Substitutions in a minibinder against an AcrR-family regulator

The target was an AcrR-family DNA-binding transcriptional regulator from Actinomycetes.

Target sequence: MTRDTRTRLLEAGAQLFREQGYAGTGLKQITAAGEAPWGSLYHFFPGGKEQLGAEAVRHSGDRYLRLFDLVFERTEQDVVQSVRDFFQLSVDALQKSDWADGCPIATVALEAASTSEPLRHACAEVFASWEASVAGRLRGAGIAERRAGDLATYVLSAFEGALVLSRAAHDVRPLKVTAEVVAGTLRAELS

Starting binder sequence: MRELRLRRLRRKAENFVERVYDMVSEFAANYGTMSFLEKAVFVYSLKNMIEEFAREVEREIRAME

Predicted structure:
Amino acid sequence: MTRDTRTRLLEAGAQLFREQGYAGTGLKQITAAGEAPWGSLYHFFPGGKEQLGAEAVRHSGDRYLRLFDLVFERTEQDVVQSVRDFFQLSVDALQKSDWADGCPIATVALEAASTSEPLRHACAEVFASWEASVAGRLRGAGIAERRAGDLATYVLSAFEGALVLSRAAHDVRPLKVTAEVVAGTLRAELS
Amino acid sequence: MRELRLRRLRRKAENFVERVYDMVSEFAANYGTMSFLEKAVFVYSLKNMIEEFAREVEREIRAME
Repeated sequence: MTRDTRTRLLEAGAQLFREQGYAGTGLKQITAAGEAPWGSLYHFFPGGKEQLGAEAVRHSGDRYLRLFDLVFERTEQDVVQSVRDFFQLSVDALQKSDWADGCPIATVALEAASTSEPLRHACAEVFASWEASVAGRLRGAGIAERRAGDLATYVLSAFEGALVLSRAAHDVRPLKVTAEVVAGTLRAELS
Repeated sequence: MRELRLRRLRRKAENFVERVYDMVSEFAANYGTMSFLEKAVFVYSLKNMIEEFAREVEREIRAME
């Protein structure tokens, strides 16, 4: 399978930002990982790392939104079990990646939201789209619109916090504990 | 009635194969840059599709008795 050079650079950047952070990723690393000539980066991304970063955030955001859809589309299980499954899949992925598989959006947001408006805006857009997706699933399960929005923010916040803690500790326990508490909270709302 | 159900089962199988082909084709196109989470969700989704199809087949067979 071949991809054009621009796409390879974008995806390489997204991968490196997820694994080692925005500030910790150099342009040379991106061109090497994207198997592209050094000069091609500024050709495709005249705004440099910041432009590439904002596009990588949106690209990753769209890909992860499809992951939510895949997990939540199971008709044979309720939304609470889908949340549990997503947490467990994240546990497995974090372990298999040797703790490198962080959130592609949160990693950039934590570093750059106060220093880059394009990156802040891209991250905010993605988080909003993810919250909307979760809220829609909760509304489909019968939760009123306003409450579904609040719970979606809660679920995303809890997941991101647990991921940060698990990565820092090299221990999946924060994700596992959080999954059970989130599941219990959502179950109570659906009763 | 049995004949209509067998025809429906064949159609379900054709749709299932098409869905699996499309899904695997997309996976193959993106594999080199997929995160570990993306790969895990792909396997999860594929397993769920297979299980759902098996249940549909079982339901059709039971309905033909």

All structures and binding outcomes here were predicted from modeled interfaces, not measured.

1. N15E+F36H+E52D was predicted to leave the complex about as stable as with the starting design, which remained the incumbent. At the start of binder helix 2, H36 kept the phenylalanine's contacts with target A93, K96 and S97 and added a hydrogen bond to target D101, while binder L37 lost its backbone bond to that residue. Binder D52 lay near the like charge of target E76, which gained a salt bridge to binder R59. These changes may have offset one another. Binder position 15 made no steady contact.

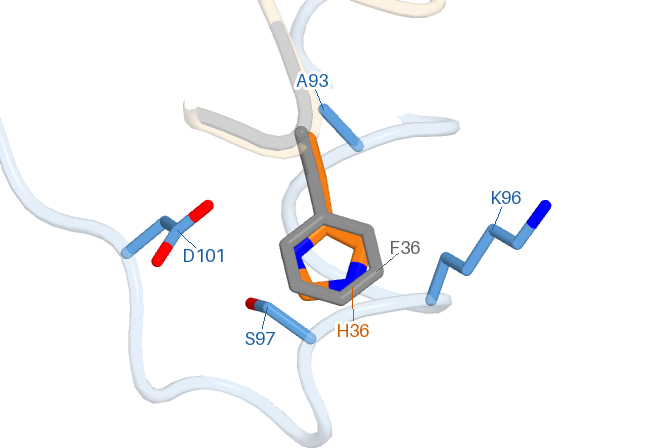
F36H beside target A93, K96, S97 and D101, with the old side chain gray, the new one orange and target residues blue. Dashes in these pictures mark polar contacts in a single prediction; the text goes by what most predictions agree on, which may be fewer bonds.

2. N48D in the binder left predicted binding essentially as it was. The helix 2 residue still lay against target R74, and its hydrogen bond became a salt bridge. The cost of desolvating the new charge may have canceled the added attraction.

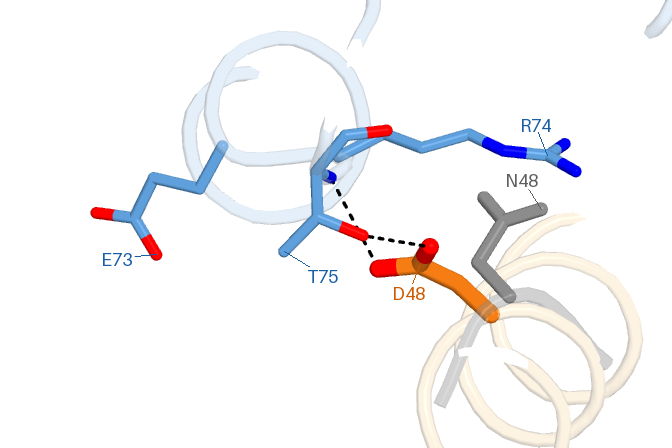
N48D with target E73, R74 and T75.

3. The T33S+F36A+R59E mutant was predicted to bind about as well as the incumbent. In the binder loop, S33 kept the hydrogen bond to target R63 and added one to target E11. Binder A36 still touched target A93 and D101 but lost K96, S97 and the backbone bond to D101. R59E removed only a marginal contact with target E76. A large ring at binder position 36 appeared dispensable in this combination.

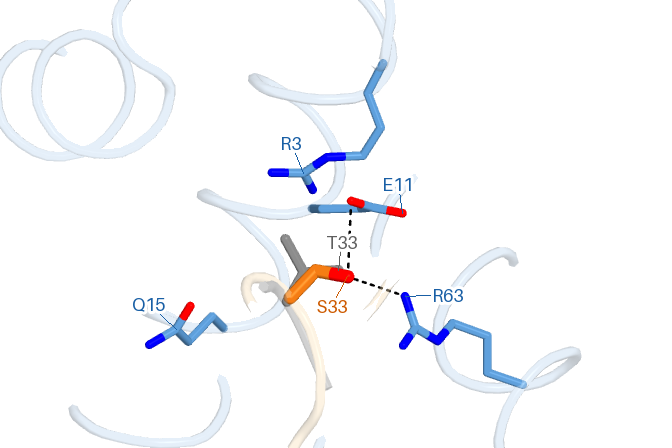
T33S with target R3, E11, Q15 and R63.

4. Computationally, the binder carrying F36E+L37F+E38D bound less favorably than the incumbent. In helix 2, F37 kept the leucine's partners and also reached target F86 and S90. The shorter D38 retained the salt bridge to target R63 but no longer lay against Y64 and L67, and binder S35 lost target R18 and Y64. Binder E36 placed an acid near target D101. Lost packing, crowding or repulsion could each have contributed.

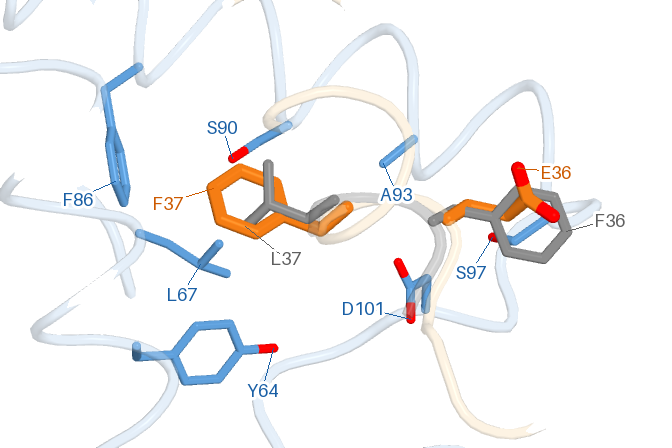
L37F and F36E with target Y64, L67, F86, S90, A93, S97 and D101.

5. Y44L was predicted to destabilize the complex severely. The helix 2 tyrosine had rested on target V71, D85 and L89 and hydrogen-bonded to Q77 and D85. Leucine touched only target R74 and L89, and the salt bridge from binder E51 to R74 disappeared. The site apparently needed both the reach of the ring and its polar tip, although this mutant did not separate the two.

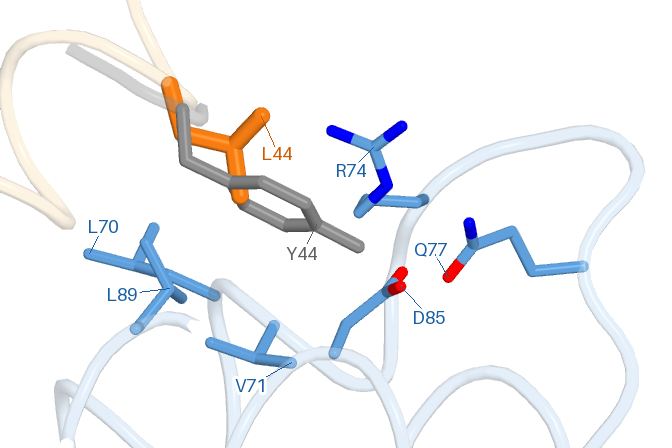
Y44L with target L70, V71, R74, Q77, D85 and L89.

6. M34Y in the binder loop made little difference to predicted binding. Methionine had only grazed target R63, whereas tyrosine lay against it. Aromatic rings often pair well with arginine, but this contact gave no clear advantage.

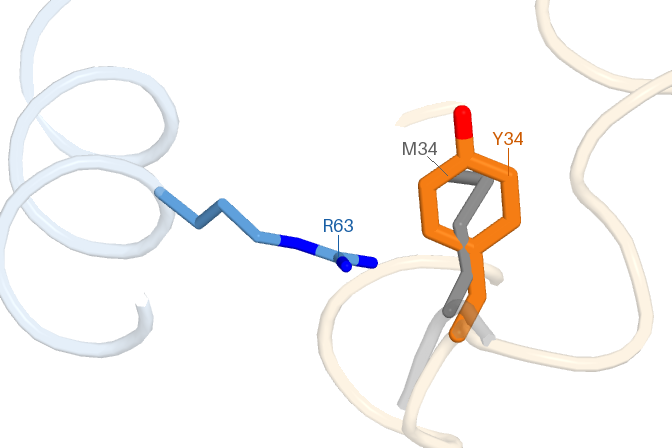
M34Y with target R63.

7. The E26Q+A29E+N30D mutant was predicted to bind about as well as the incumbent. In binder helix 1, Q26 gave up the salt bridge to target R66. Target R3 gained a backbone hydrogen bond with binder E29 and a salt bridge with D30, but D30 also approached the acidic target E11. The electrostatic gains and losses plausibly balanced.

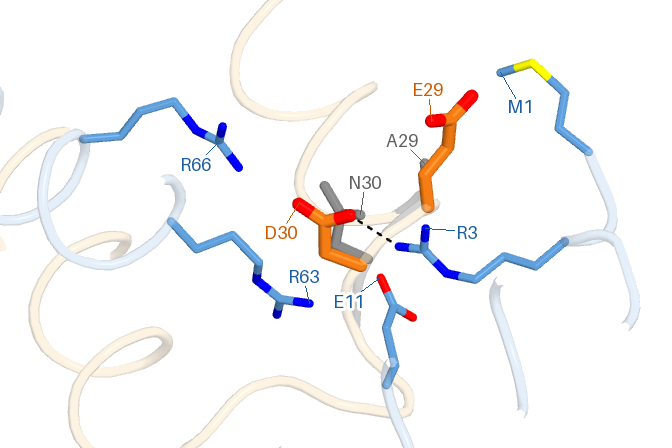
N30D and A29E with target M1, R3, E11, R63 and R66.

8. In the model, the binder carrying M34Q+S35N+F36I, where the loop meets helix 2, bound less favorably than the incumbent. Q34 remained peripheral, N35 kept the hydrogen bond to target Y64 but lost R18, and I36 lost target D101. Binder E38 also came away from target Y64, and new contacts from binder Y44 and E52 did not make up the deficit. Because mutant 3 had tolerated losing the backbone bond between position 36 and target D101, a broader disturbance of this junction seemed the likelier cause.

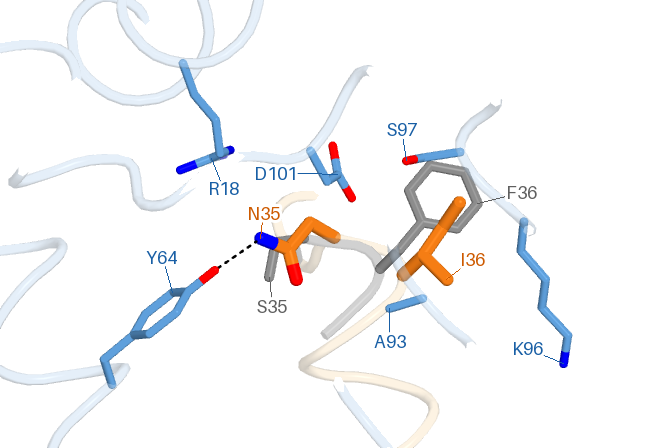
F36I and S35N with target R18, Y64, A93, K96, S97 and D101.

9. E52L left the predicted stability of the complex about the same. The glutamate, late in helix 2, had only brushed target T75, and leucine settled against E76 instead. Target R74 exchanged its salt bridge with binder E51 for a hydrogen bond with binder Y44, suggesting that this edge could rearrange at little cost.

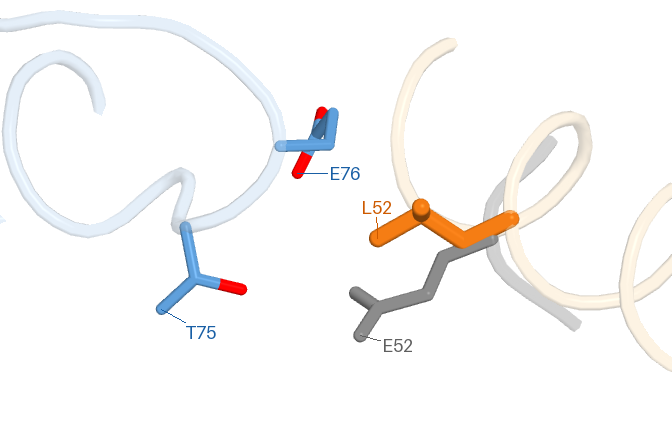
E52L with target T75 and E76.

10. A28V in binder helix 1 left predicted binding much as it was. Neither side chain made steady contact with the target, so the extra hydrophobic bulk had no evident partner there.

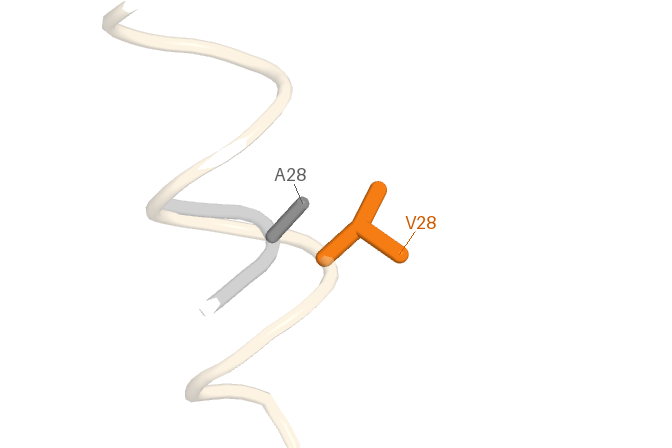
A28V, with no target residue near enough to draw.

11. The L37R mutant was predicted to bind far worse. Leucine had sat among target Y64, L67, L89 and A93, whereas the mutant could not be placed reliably on the target. Burying a long, charged side chain in this largely nonpolar pocket was probably too costly.

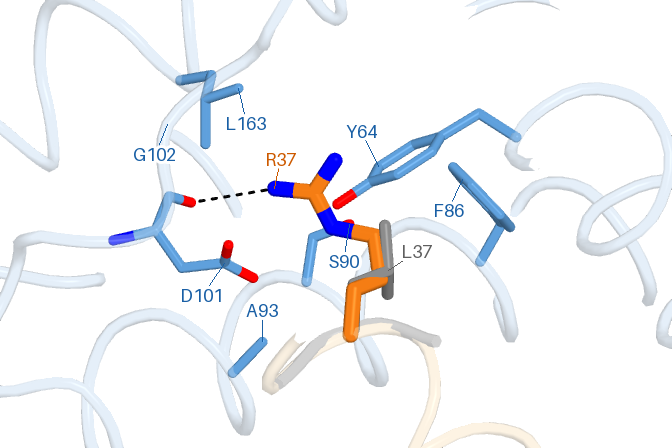
L37R with target Y64, F86, S90, A93, D101, G102 and L163.

12. Computationally, the binder carrying N30W+Y31W+R55K bound comparably to the incumbent. At the end of helix 1, W30 spread over target R63 and R66, where asparagine had scarcely reached R63, and binder F27 gained contact with target L70. Binder W31 made no steady contact, and K55 preserved the salt bridge to target E76. The contacts did not explain why the added packing brought no gain.

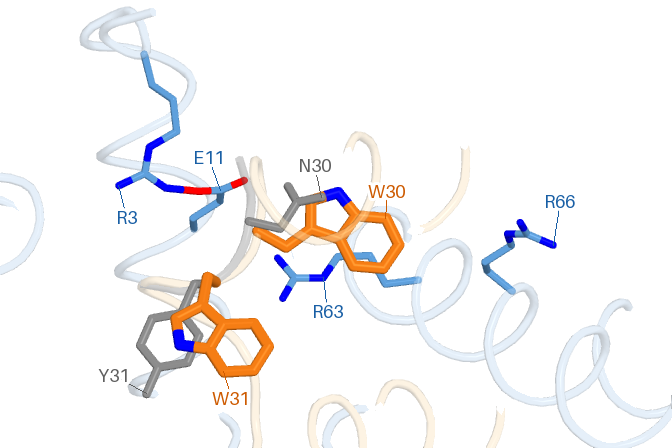
N30W and Y31W with target R3, E11, R63 and R66.

13. L37K was predicted to destabilize the complex severely. As with arginine, no reliable binding geometry emerged to replace the leucine's fit against target Y64, L67, L89 and A93. This supported the inference that the pocket could not accommodate a positive charge.

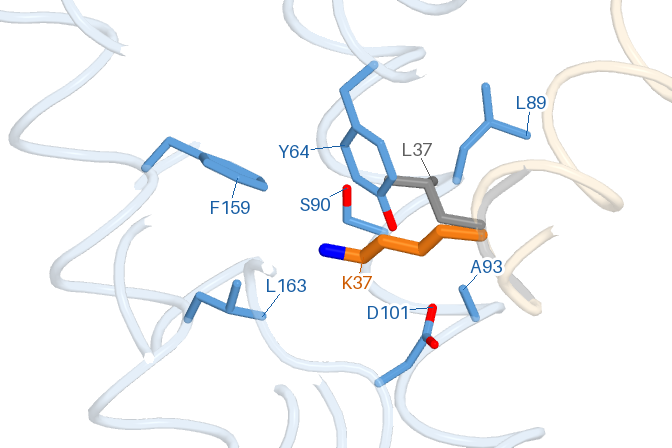
L37K laid onto the incumbent's pose, with target Y64, L89, S90, A93, D101, F159 and L163.

14. F42Y in binder helix 2 strengthened predicted binding, and this mutant became the incumbent. Phenylalanine had made no steady contact, but tyrosine lay against target L67 and L70, and binder M23 also reached L70. The salt bridge from binder E51 to target R74 was lost. No hydrogen bond from the new hydroxyl to the target appeared, so the gain more plausibly came from better coverage of the two leucines.

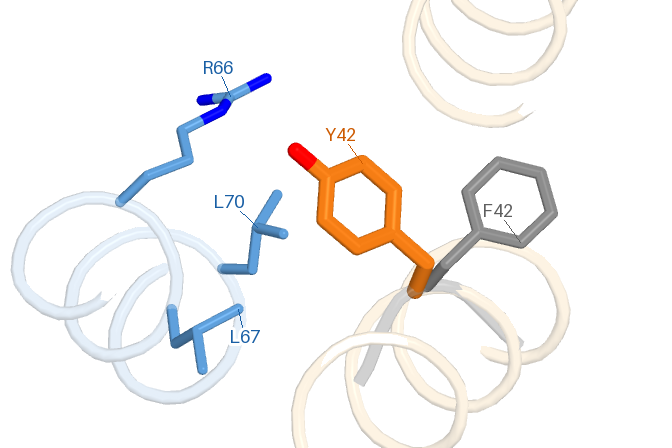
F42Y with target R66, L67 and L70.

15. The V41L+Y42F+R59E mutant was predicted to bind worse than the new incumbent. With phenylalanine restored, binder position 42 hardly met target L67, and both it and M23 lost target L70. Binder L41 reached target F68 and F86 but also left L70, while E59 forfeited the incumbent's salt bridge to target E76. Uncovering L70 was a plausible cause, consistent with mutant 14, but the effect of V41L was not isolated.

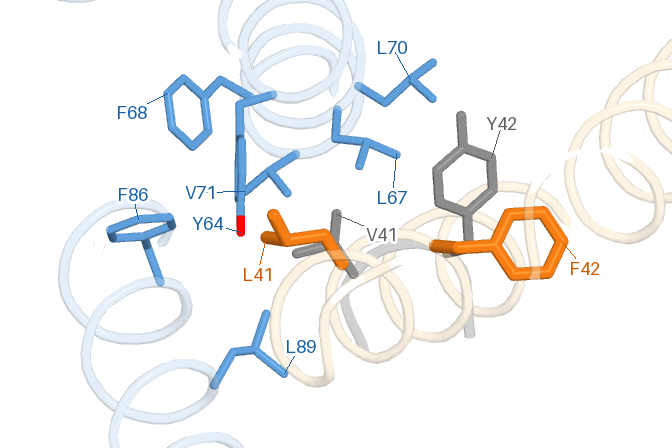
V41L and Y42F with target Y64, L67, F68, L70, V71, F86 and L89.

16. Y21D+N48S+R55S left the modeled complex about as stable as before. Binder S48 kept the asparagine's hydrogen bond to target R74, and position 21 stayed out of the interface. Binder S55 lost the salt bridge to target E76 but removed a positive charge near R74, which paired again with binder E51. These effects may have compensated for each other.

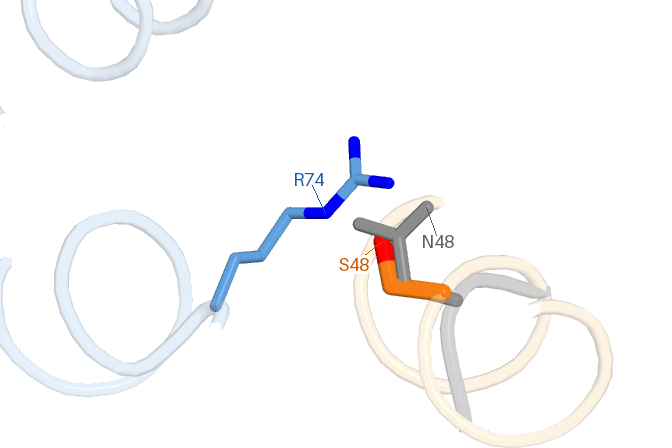
N48S with target R74.

17. M23L+F36H+N48G in the binder strengthened predicted binding, and all three substitutions joined F42Y in the incumbent. L23 kept the helix 1 contact with target L70. H36 added packing against target D101, while binder L37 lost its backbone bond there. G48 largely released target R74, which gained a hydrogen bond to binder Y44 and a salt bridge to E51. Removing the side chain may have let the arginine reposition, but no single substitution could be credited, and F36H had also appeared in the neutral mutant 1.

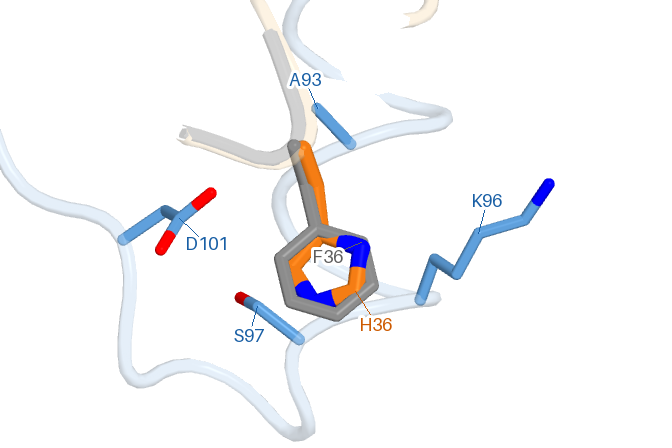
F36H with target A93, K96, S97 and D101.

18. The A28V+M49Q+R62E mutant was predicted to bind about as well as the incumbent and was not retained. None of these helical positions contacted the target steadily before or after substitution. Binder E52 came near the like charge of target E76 without an evident penalty.

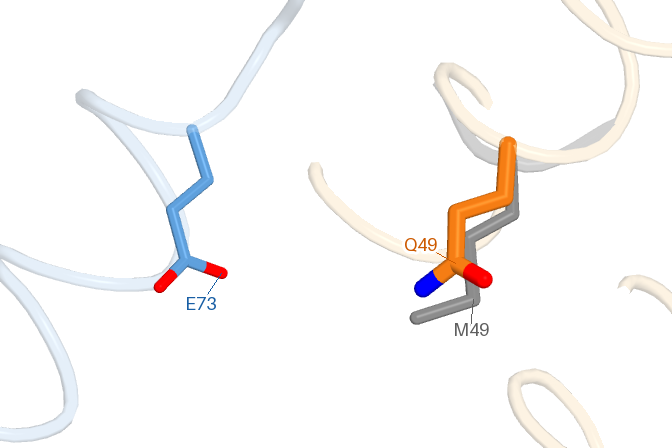
M49Q with target E73.

The best design overall was mutant 17, which carried M23L+F36H+F42Y+N48G. Its interface was modeled with confidence, and it was predicted to bind better than the starting design.

Final binder sequence: MRELRLRRLRRKAENFVERVYDLVSEFAANYGTMSHLEKAVYVYSLKGMIEEFAREVEREIRAME

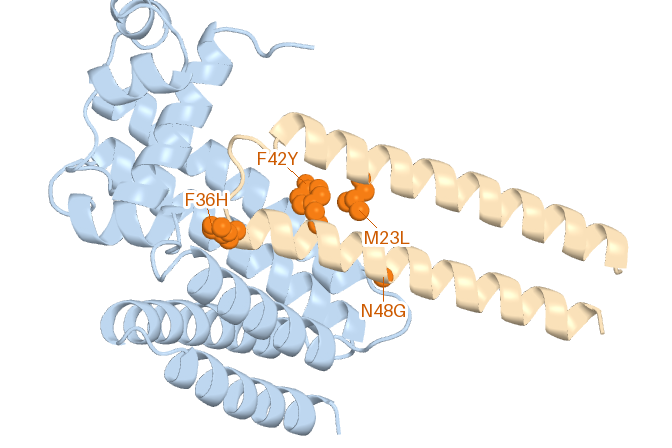
The final complex, with the target pale blue, the binder pale orange and the side chains that differ from the start as orange spheres.

The predictions favored a binder whose second helix covered the target's nonpolar surface around Y64, L67, L70, V71 and L89. Binder position 37 called for a hydrophobic side chain such as leucine. Position 44 favored tyrosine, which combined packing with hydrogen bonds to target Q77 and D85. Tyrosine was also preferred to phenylalanine at binder position 42, where it covered target L70 together with V41 and an aliphatic residue at 23. Beside this core, the best design retained binder S35, hydrogen-bonded to target Y64, and E38, paired with target R63. Replacements at binder positions 35, 38 and 41 occurred only in combinations predicted to bind worse, so their individual requirements remained uncertain.

The models most strongly disfavored a positive charge at binder position 37 and leucine in place of Y44. Histidine at 36 and glycine at 48 were favored only as part of a set with L23. Extra aromatic contacts near target R63, and reshuffled charge pairs around target R3, R74 and E76, generally brought little predicted benefit.